Substitutions in a minibinder against ribosomal protein S1

Target, Streptomyces small subunit ribosomal protein S1 (possibly one domain of it): MQNINNLQPGTVCRGVVTAASATILFVDLDGVPGVVTAPNLSWRRFTHPEQVAQIGEEVVAVVLSIDTDRNQVSLSLKELQHDPFVDFAATQLGTTTTGTVDKVTPIGVFLTLQQDISGLLPAADLTGALKSAEIGEEYNVVVSSINLNERRITLAPTG

Starting binder, an 84-residue minibinder: RIDKKKIYEALKELAYEELENFKIQTKEEKEFKEKVEEILDEIEKFLKDDKKFFKSMKKLGKIIKDYFGDFYASELLFYIEFAR

Co-folded model of the target and the binder:
């Protein structure tokens, strides 16, 4: 039986998923209850936590904090996963890429560049066919700026 | 200058899209939905008060980010940056 006193923030541990709600995976750490909330599950979009790890599955997690009042440990799965945004940020600044229109909004056009990676072409910069863009249409766009901390990509029209 | 009423309507659509993406069922999850709805009402209330309008928009972005994660808050946070 795992002793909660052997866990501290940063500890890497194994556990088994025991249950899920709409936004939480519950994990048994060899007798110590753990939770993974939605922000800590995945760098990818999901609609239910079981898409990340199924009930009965063994997972490897990082301890974020110990909650002695609830007798539970807060965990992260995503800290041990590859973050695709980092690869995008390291390689795509200043490039021209194809985006697919996802939303047309008052502040501009959001385009999907890769799975779960999108950018905004601001309304003030819309030119040509982009002024009448419709969902599903493809356009070449320039990756004009990236903010890694905010996970934001701003796009520009091609020249 | 972007019309704050249009910004509010787009934020409302975005917020409900995120809520619908997850199949809210438990009492705790429904209480979170109600909190989101209360903040949306607050944003609409402050359409004529720029400081309070954008403060309430930031509040919405934070609670969505804290509950669902960065991926689900990213578009909302763009609205805060580009609507000013």
């Amino acid at each position: 039986m795992q002793n909660i006193n052997n866990l501290q923030p940063g500890t890497v541990c194994r556990g088994v998923v025991t249950a899920a709600s709409a936004t939480i995976l519950f994990v048994d750490l060899d007798g110590v209850p753990g939770v993974v909330t939605a922000p800590n599950l995945s760098w990818r979009r999901f609609t239910h936590p079981e898409q990340v790890a199924q009930i009965g599955e063994e997972v490897v997690a990082v301890v974020l904090s110990i909650d002695t009042d609830r007798n539970q440990v807060s965990l992260s799965l995503k800290e041990l996963q590859h973050d695709p945004f980092v690869d995008f940020a390291a390689t795509q600044l200043g490039t021209t890429t194809t985006g697919t229109v996802d939303k047309v909004t008052p502040i501009g056009v959001f385009l999907t560049l890769q799975q779960d990676i999108s950018g905004l072409l601001p309304a003030a910069d819309l030119t040509g066919a982009l002024k009448s863009a419709e969902i599903g249409e493809e356009y070449n766009v320039v990756v004009s700026s990236i903010n890694l901390n905010e996970r934001r990509i701003t796009l520009a029209p091609t020249g | 200058r972007i019309d704050k009423k249009k910004i509010y309507e787009a934020l409302k659509e975005l917020a409900y899209e995120e809520l619908e993406n997850f199949k809210i069922q438990t009492k705790e999850e429904k209480e979170f939905k109600e909190k989101v709805e209360e903040i949306l009402d607050e944003i609409e209330k402050f359409l004529k008060d720029d400081k309070k309008f954008f403060k309430s928009m930031k509040k919405l972005g934070k609670i969505i980010k804290d509950y669902f994660g960065d991926f689900y808050a990213s578009e909302l946070l763009f609205y805060i940056e580009f609507a000013r």

The site combines a hydrophobic patch (target P106, I107, F110 and L120), basic side chains (target R45, K103, R151 and R152) and loops around target T23 and F46. The binder's fourth helix covers the patch, with its first helix alongside. Every structure and outcome here is computed, and nothing has been measured. Each design is compared with the baseline, the best design so far, and substitutions always refer to the binder.

What does N21T/F68Q/Y79L do to the starting binder? It ranks far lower. Binder Y79 lies against target T105 and I107, whereas the smaller L79 reaches only I107. Q68 gives up packing on target T23, T21 finds no lasting contact, and the binder shifts, losing its hold on target A22. Reduced aromatic packing may matter, but no single substitution can be blamed.

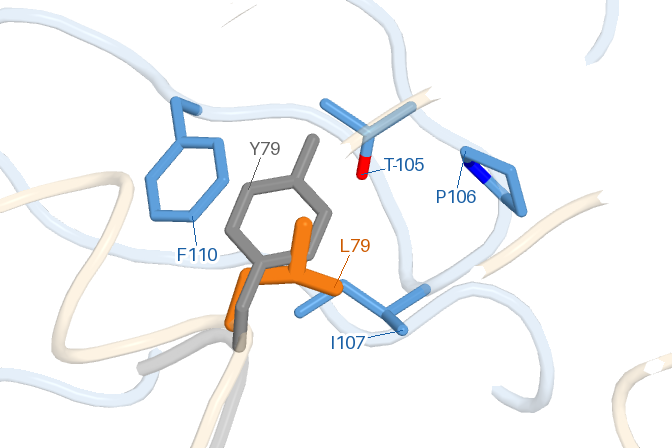
Y79L beside target T105, P106, I107 and F110, with the old side chain gray, the new one orange and target residues blue. Here and below, any dashes link polar atoms that lie close in one sampled model; a bond that most other predictions lack is treated as absent in the text.

How does K23V/Y79H/E81R fare? It is predicted to diminish binding. V23 grazes target A22 as the lysine did, and H79 keeps the tyrosine's partners while adding target F110. R81, however, replaces a salt bridge to target R152 with a pairing of positive charges, making repulsion a plausible contributor.

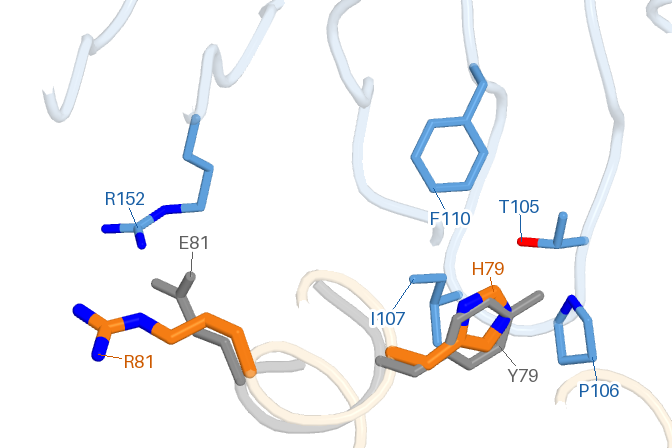
Y79H and E81R with target T105, I107, F110 and R152.

What follows from K6L/E17W/F68Y? The combination is predicted to be strongly deleterious. In the baseline, K6 rests on target P106, E17 pairs with target K103 and F68 meets target T23. Tryptophan cannot keep that salt bridge, but the new complex is too uncertain for its contacts to explain the result.

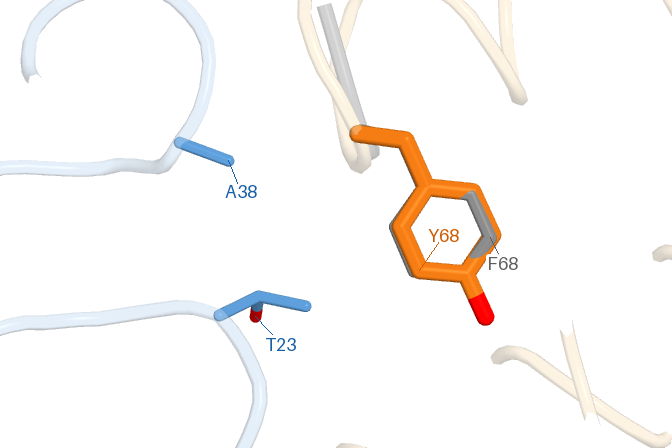
F68Y near target T23 and A38.

What is the effect of E18N alone? It is predicted to be neutral. The first-helix glutamate forms a salt bridge with target R45, while the shorter, uncharged asparagine holds no steady contact. This ion pair appears dispensable.

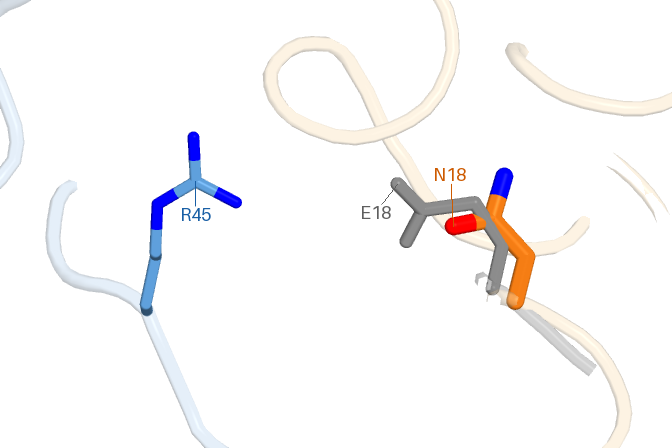
E18N beside target R45.

How does F22K compare? It ranks level with the baseline. The phenylalanine packs against target F46 and T47; the lysine instead hydrogen-bonds to the backbone of target A22 and T47. Other polar contacts come and go, including a lost bridge from binder E17 to target K103, and the exchanges seem to balance.

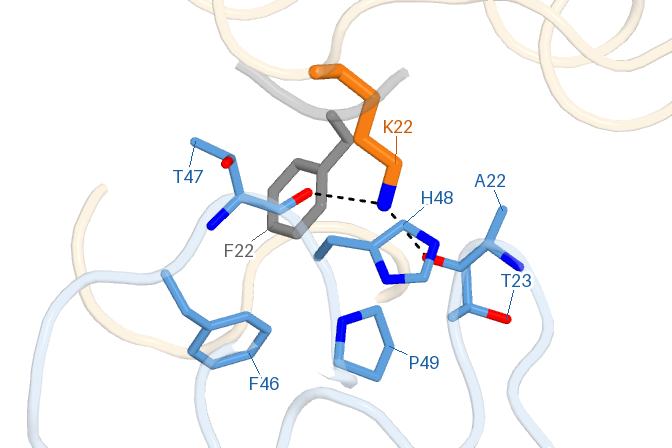
F22K with target A22, F46 and T47.

Where does A10W/E29L/F78Y land? It is far inferior by the score. W10 extends the alanine's contact with target P106 to T105. Y78 stays on target F110, L120 and R152, trading packing on I153 for a hydrogen bond to its backbone. L29 loses the glutamate's hydrogen bond to the backbone of target A22. That loss or the added bulk could be responsible.

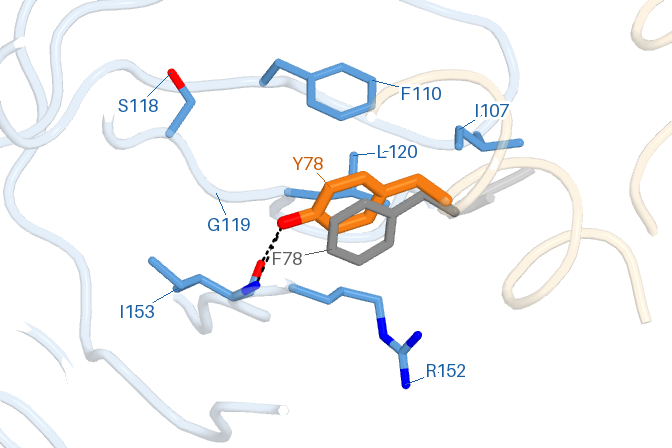
F78Y among target F110, L120, R152 and I153.

What happens with D66P? It is computed to be strongly unfavorable. Both residues only skim the target near P39, yet binder E17 loses its bridge to target K103 and binder Y72 its packing on target R45. Proline lacks the backbone NH that helices use for hydrogen bonding, so it probably distorts the third helix.

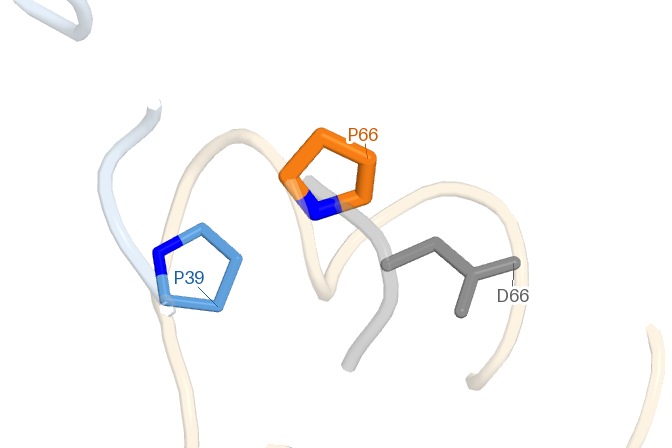
D66P near target P39.

How does L14F/Y72R/Y79N perform? It ranks far lower, and no reliable binding arrangement emerges. The original L14 touches target K103, Y72 lies on target R45 and bonds to the F46 backbone, and Y79 covers target T105 and I107. Removing both tyrosines and putting a positive charge near R45 could be costly, though there are no trustworthy new contacts to confirm this.

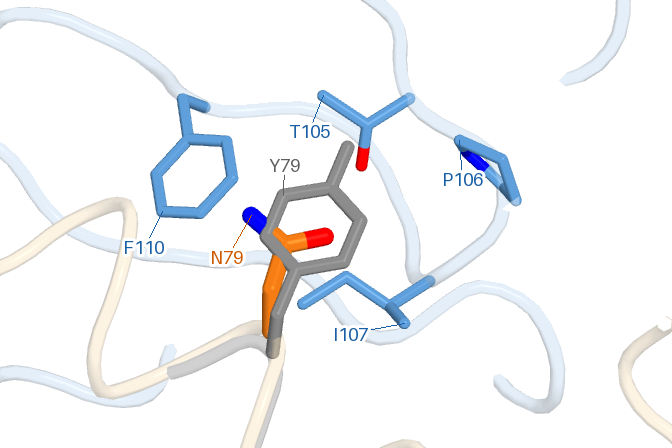
Y79N with target T105, P106, I107 and F110.

What comes of F71Y/E75A/L77I? The set is predicted to be deleterious. Y71 stays on target R45, exchanging D116 for W43 and R44, and I77 packs on target R152 where the leucine made a backbone hydrogen bond. A75 still touches target F110 and avoids the like charge of target D102, but forfeits the salt bridge to K103, which may be part of the cost.

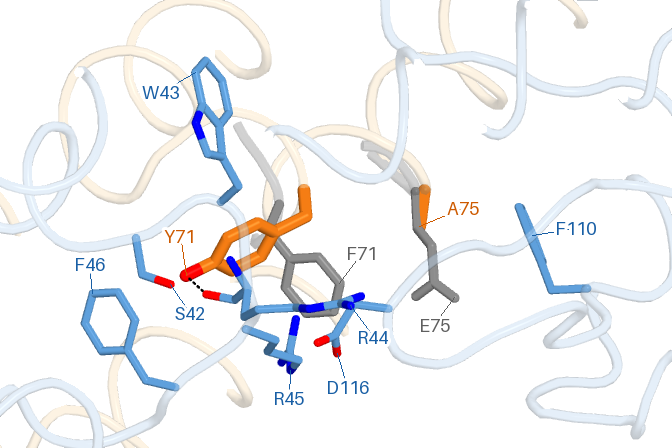
F71Y and E75A with target W43, R44, R45, F110 and D116.

What does I2P do? It is predicted to boost binding and becomes the baseline. The isoleucine touches target P106 and I107; the proline keeps only P106, while binder Y79 gains packing on target F110. This position lies in a loop, where proline may steady the backbone without breaking a helix. The contacts alone do not clearly explain the gain.

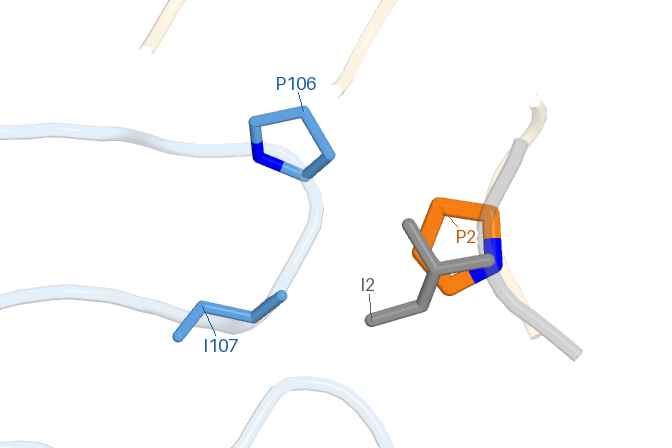
I2P beside target P106 and I107.

How does adding F68L/F71Q/S74V turn out? It ranks higher, and all three substitutions are carried forward. F71 only packs on target R45 and D116, but the amide of Q71 hydrogen-bonds to the backbone of target S42 and R44, and the residue both packs on and bonds to R45. V74 rests on target R151, which the serine hardly reached. L68 remains as peripheral as the phenylalanine is in the baseline. A better match to the loop's polar backbone is a likely contributor, although the credit is shared.

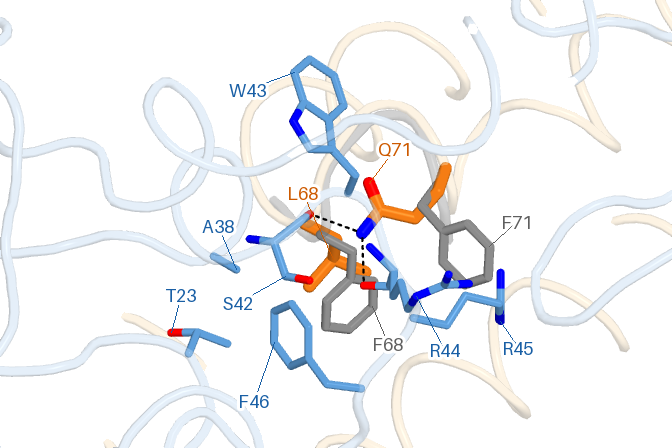
F71Q and F68L with target T23, A38, S42, R44 and R45.

What does L77Y change? It is predicted to be neutral and is not kept. The leucine packs on target E150, and the tyrosine reaches R152 as well. The extra surface apparently adds little.

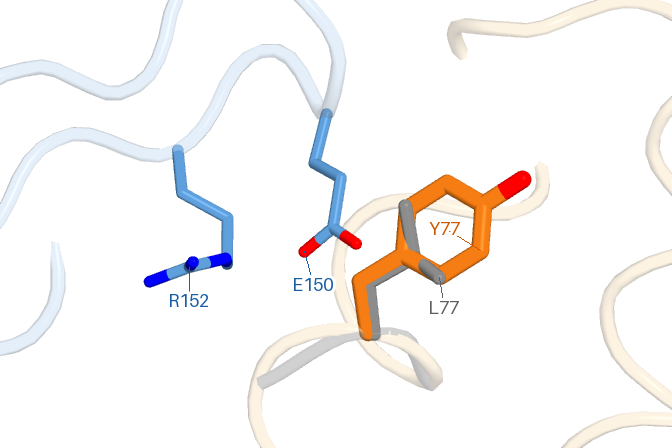
L77Y beside target E150 and R152.

Where does K6E/S56E/F78H stand? It is superior by the score and becomes the baseline. H78 keeps the phenylalanine's contacts with target F110, L120 and R152 but releases I153. E6 loosens its contact with target P106, and position 56 has no steady target contact before or after. Binder E81 gains a salt bridge to target R152, while binder F82 leaves target L120 and P122. A more negative binder may suit this basic site, but the substitutions are not separated.

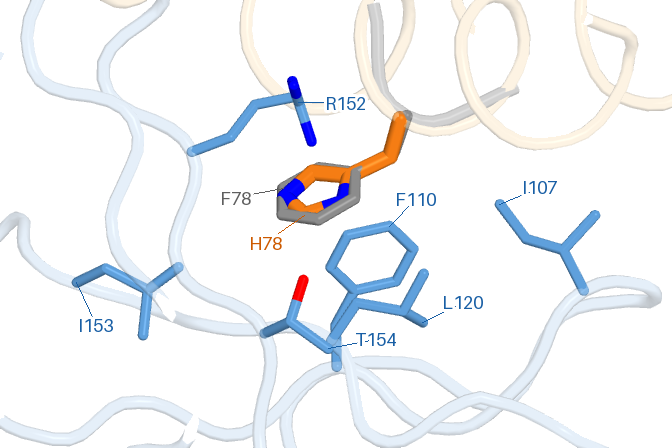
F78H among target F110, L120, R152 and I153.

What is the result of E81N? The ranking is about the same. The asparagine still packs on target R152 but cannot form the salt bridge. The negative charge thus seems optional, which suggests that any cost from the earlier R81 comes from its positive charge or size.

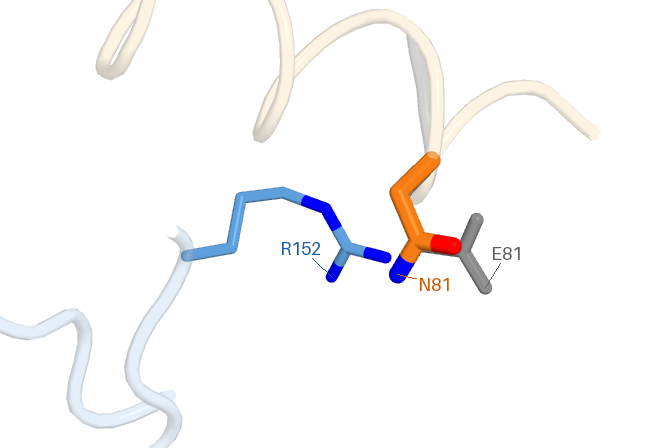
E81N beside target R152.

How does F82Y measure up? It is computed to be neutral. Either ring lies against target I107 near the end of the fourth helix, and the hydroxyl brings no new partner.

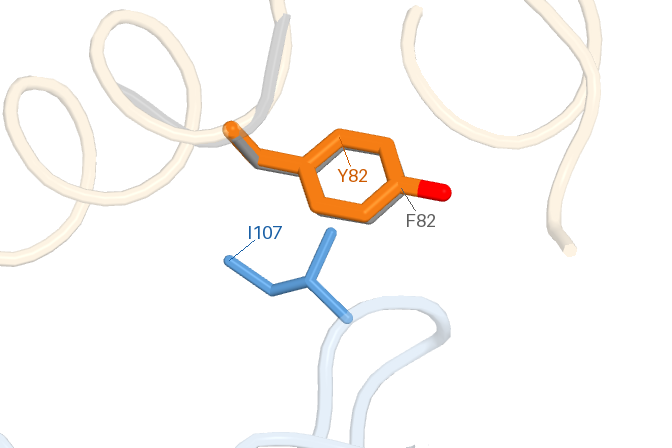
F82Y beside target I107.

What happens with Y67P? It is predicted to diminish binding sharply. The tyrosine packs on target T23, which the proline merely brushes, and binder Q71 loses hydrogen bonds to target R44 and R45. As at position 66, proline probably disturbs the third helix and displaces neighboring contacts.

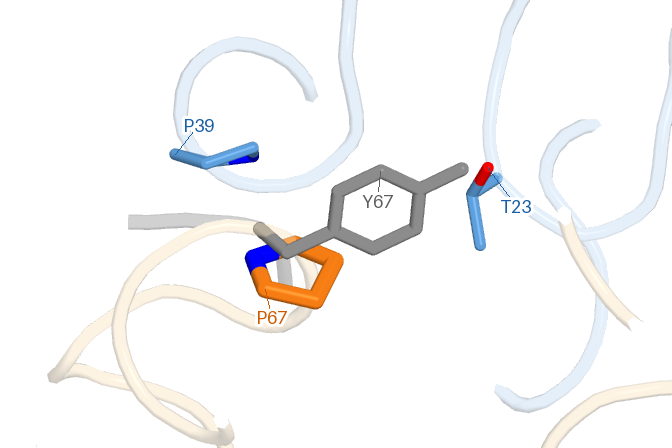
Y67P near target T23 and P39.

What does D70E/L77Y/F82Y yield? It ranks alongside the baseline, which stays. E70 preserves the aspartate's salt bridge to target K78, Y77 covers target E150 and R152 as the leucine now does, and Y82 remains on target I107. The same partners give much the same outcome.

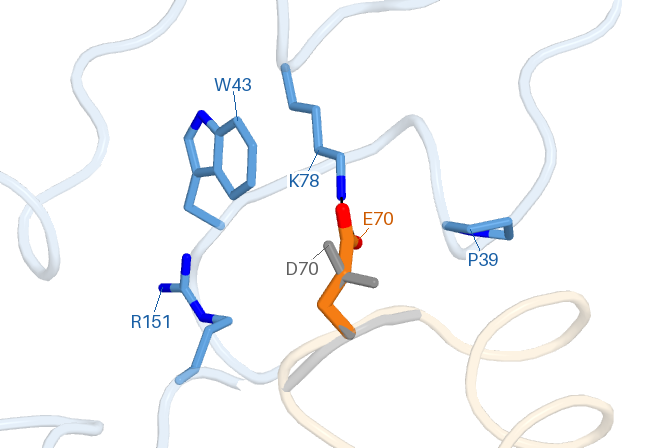
D70E with target P39, W43, K78 and R151.

The best design overall carries I2P/K6E/S56E/F68L/F71Q/S74V/F78H. It ranks far higher than the starting binder, and its interface is predicted with confidence.

Final binder: RPDKKEIYEALKELAYEELENFKIQTKEEKEFKEKVEEILDEIEKFLKDDKKFFKEMKKLGKIIKDYLGDQYAVELLHYIEFAR

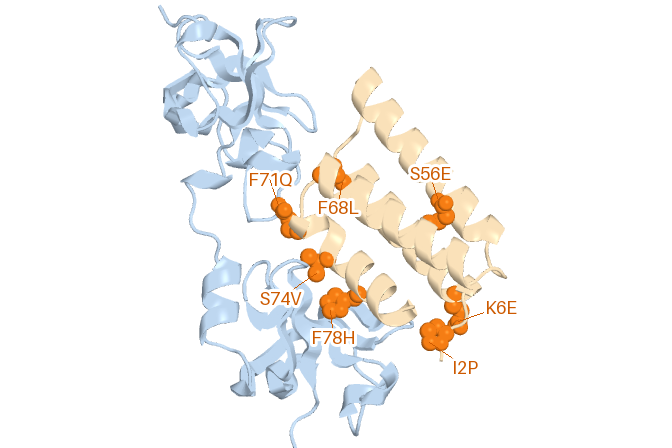
The final complex, with the target pale blue, the binder pale orange and side chains that differ from the start as orange spheres.

The predictions favor an interface carried by the binder's fourth helix. Rings at binder positions 78, 79 and 82 cover target F110, L120 and I107, with histidine serving at 78 and either phenylalanine or tyrosine at 82. Binder Q71 and Y72 combine packing on target R45 with hydrogen bonds to its loop's backbone, and a small nonpolar V74 meets target R151. Binder E75 pairs with target K103, and an acid at binder position 70 with target K78. Outside that helix, proline is favored at binder position 2, against target P106, and binder E29 bonds to the target's S21–T23 loop. Much of this rests on grouped substitutions, so individual preferences remain tentative.

Binder positions 18, 22, 77 and 81 tolerate some variation. The predictions argue most clearly against proline at binder positions 66 and 67. Less directly, they discourage positive charges facing target R45 or R152, and giving up binder E29, Y72, E75 or Y79.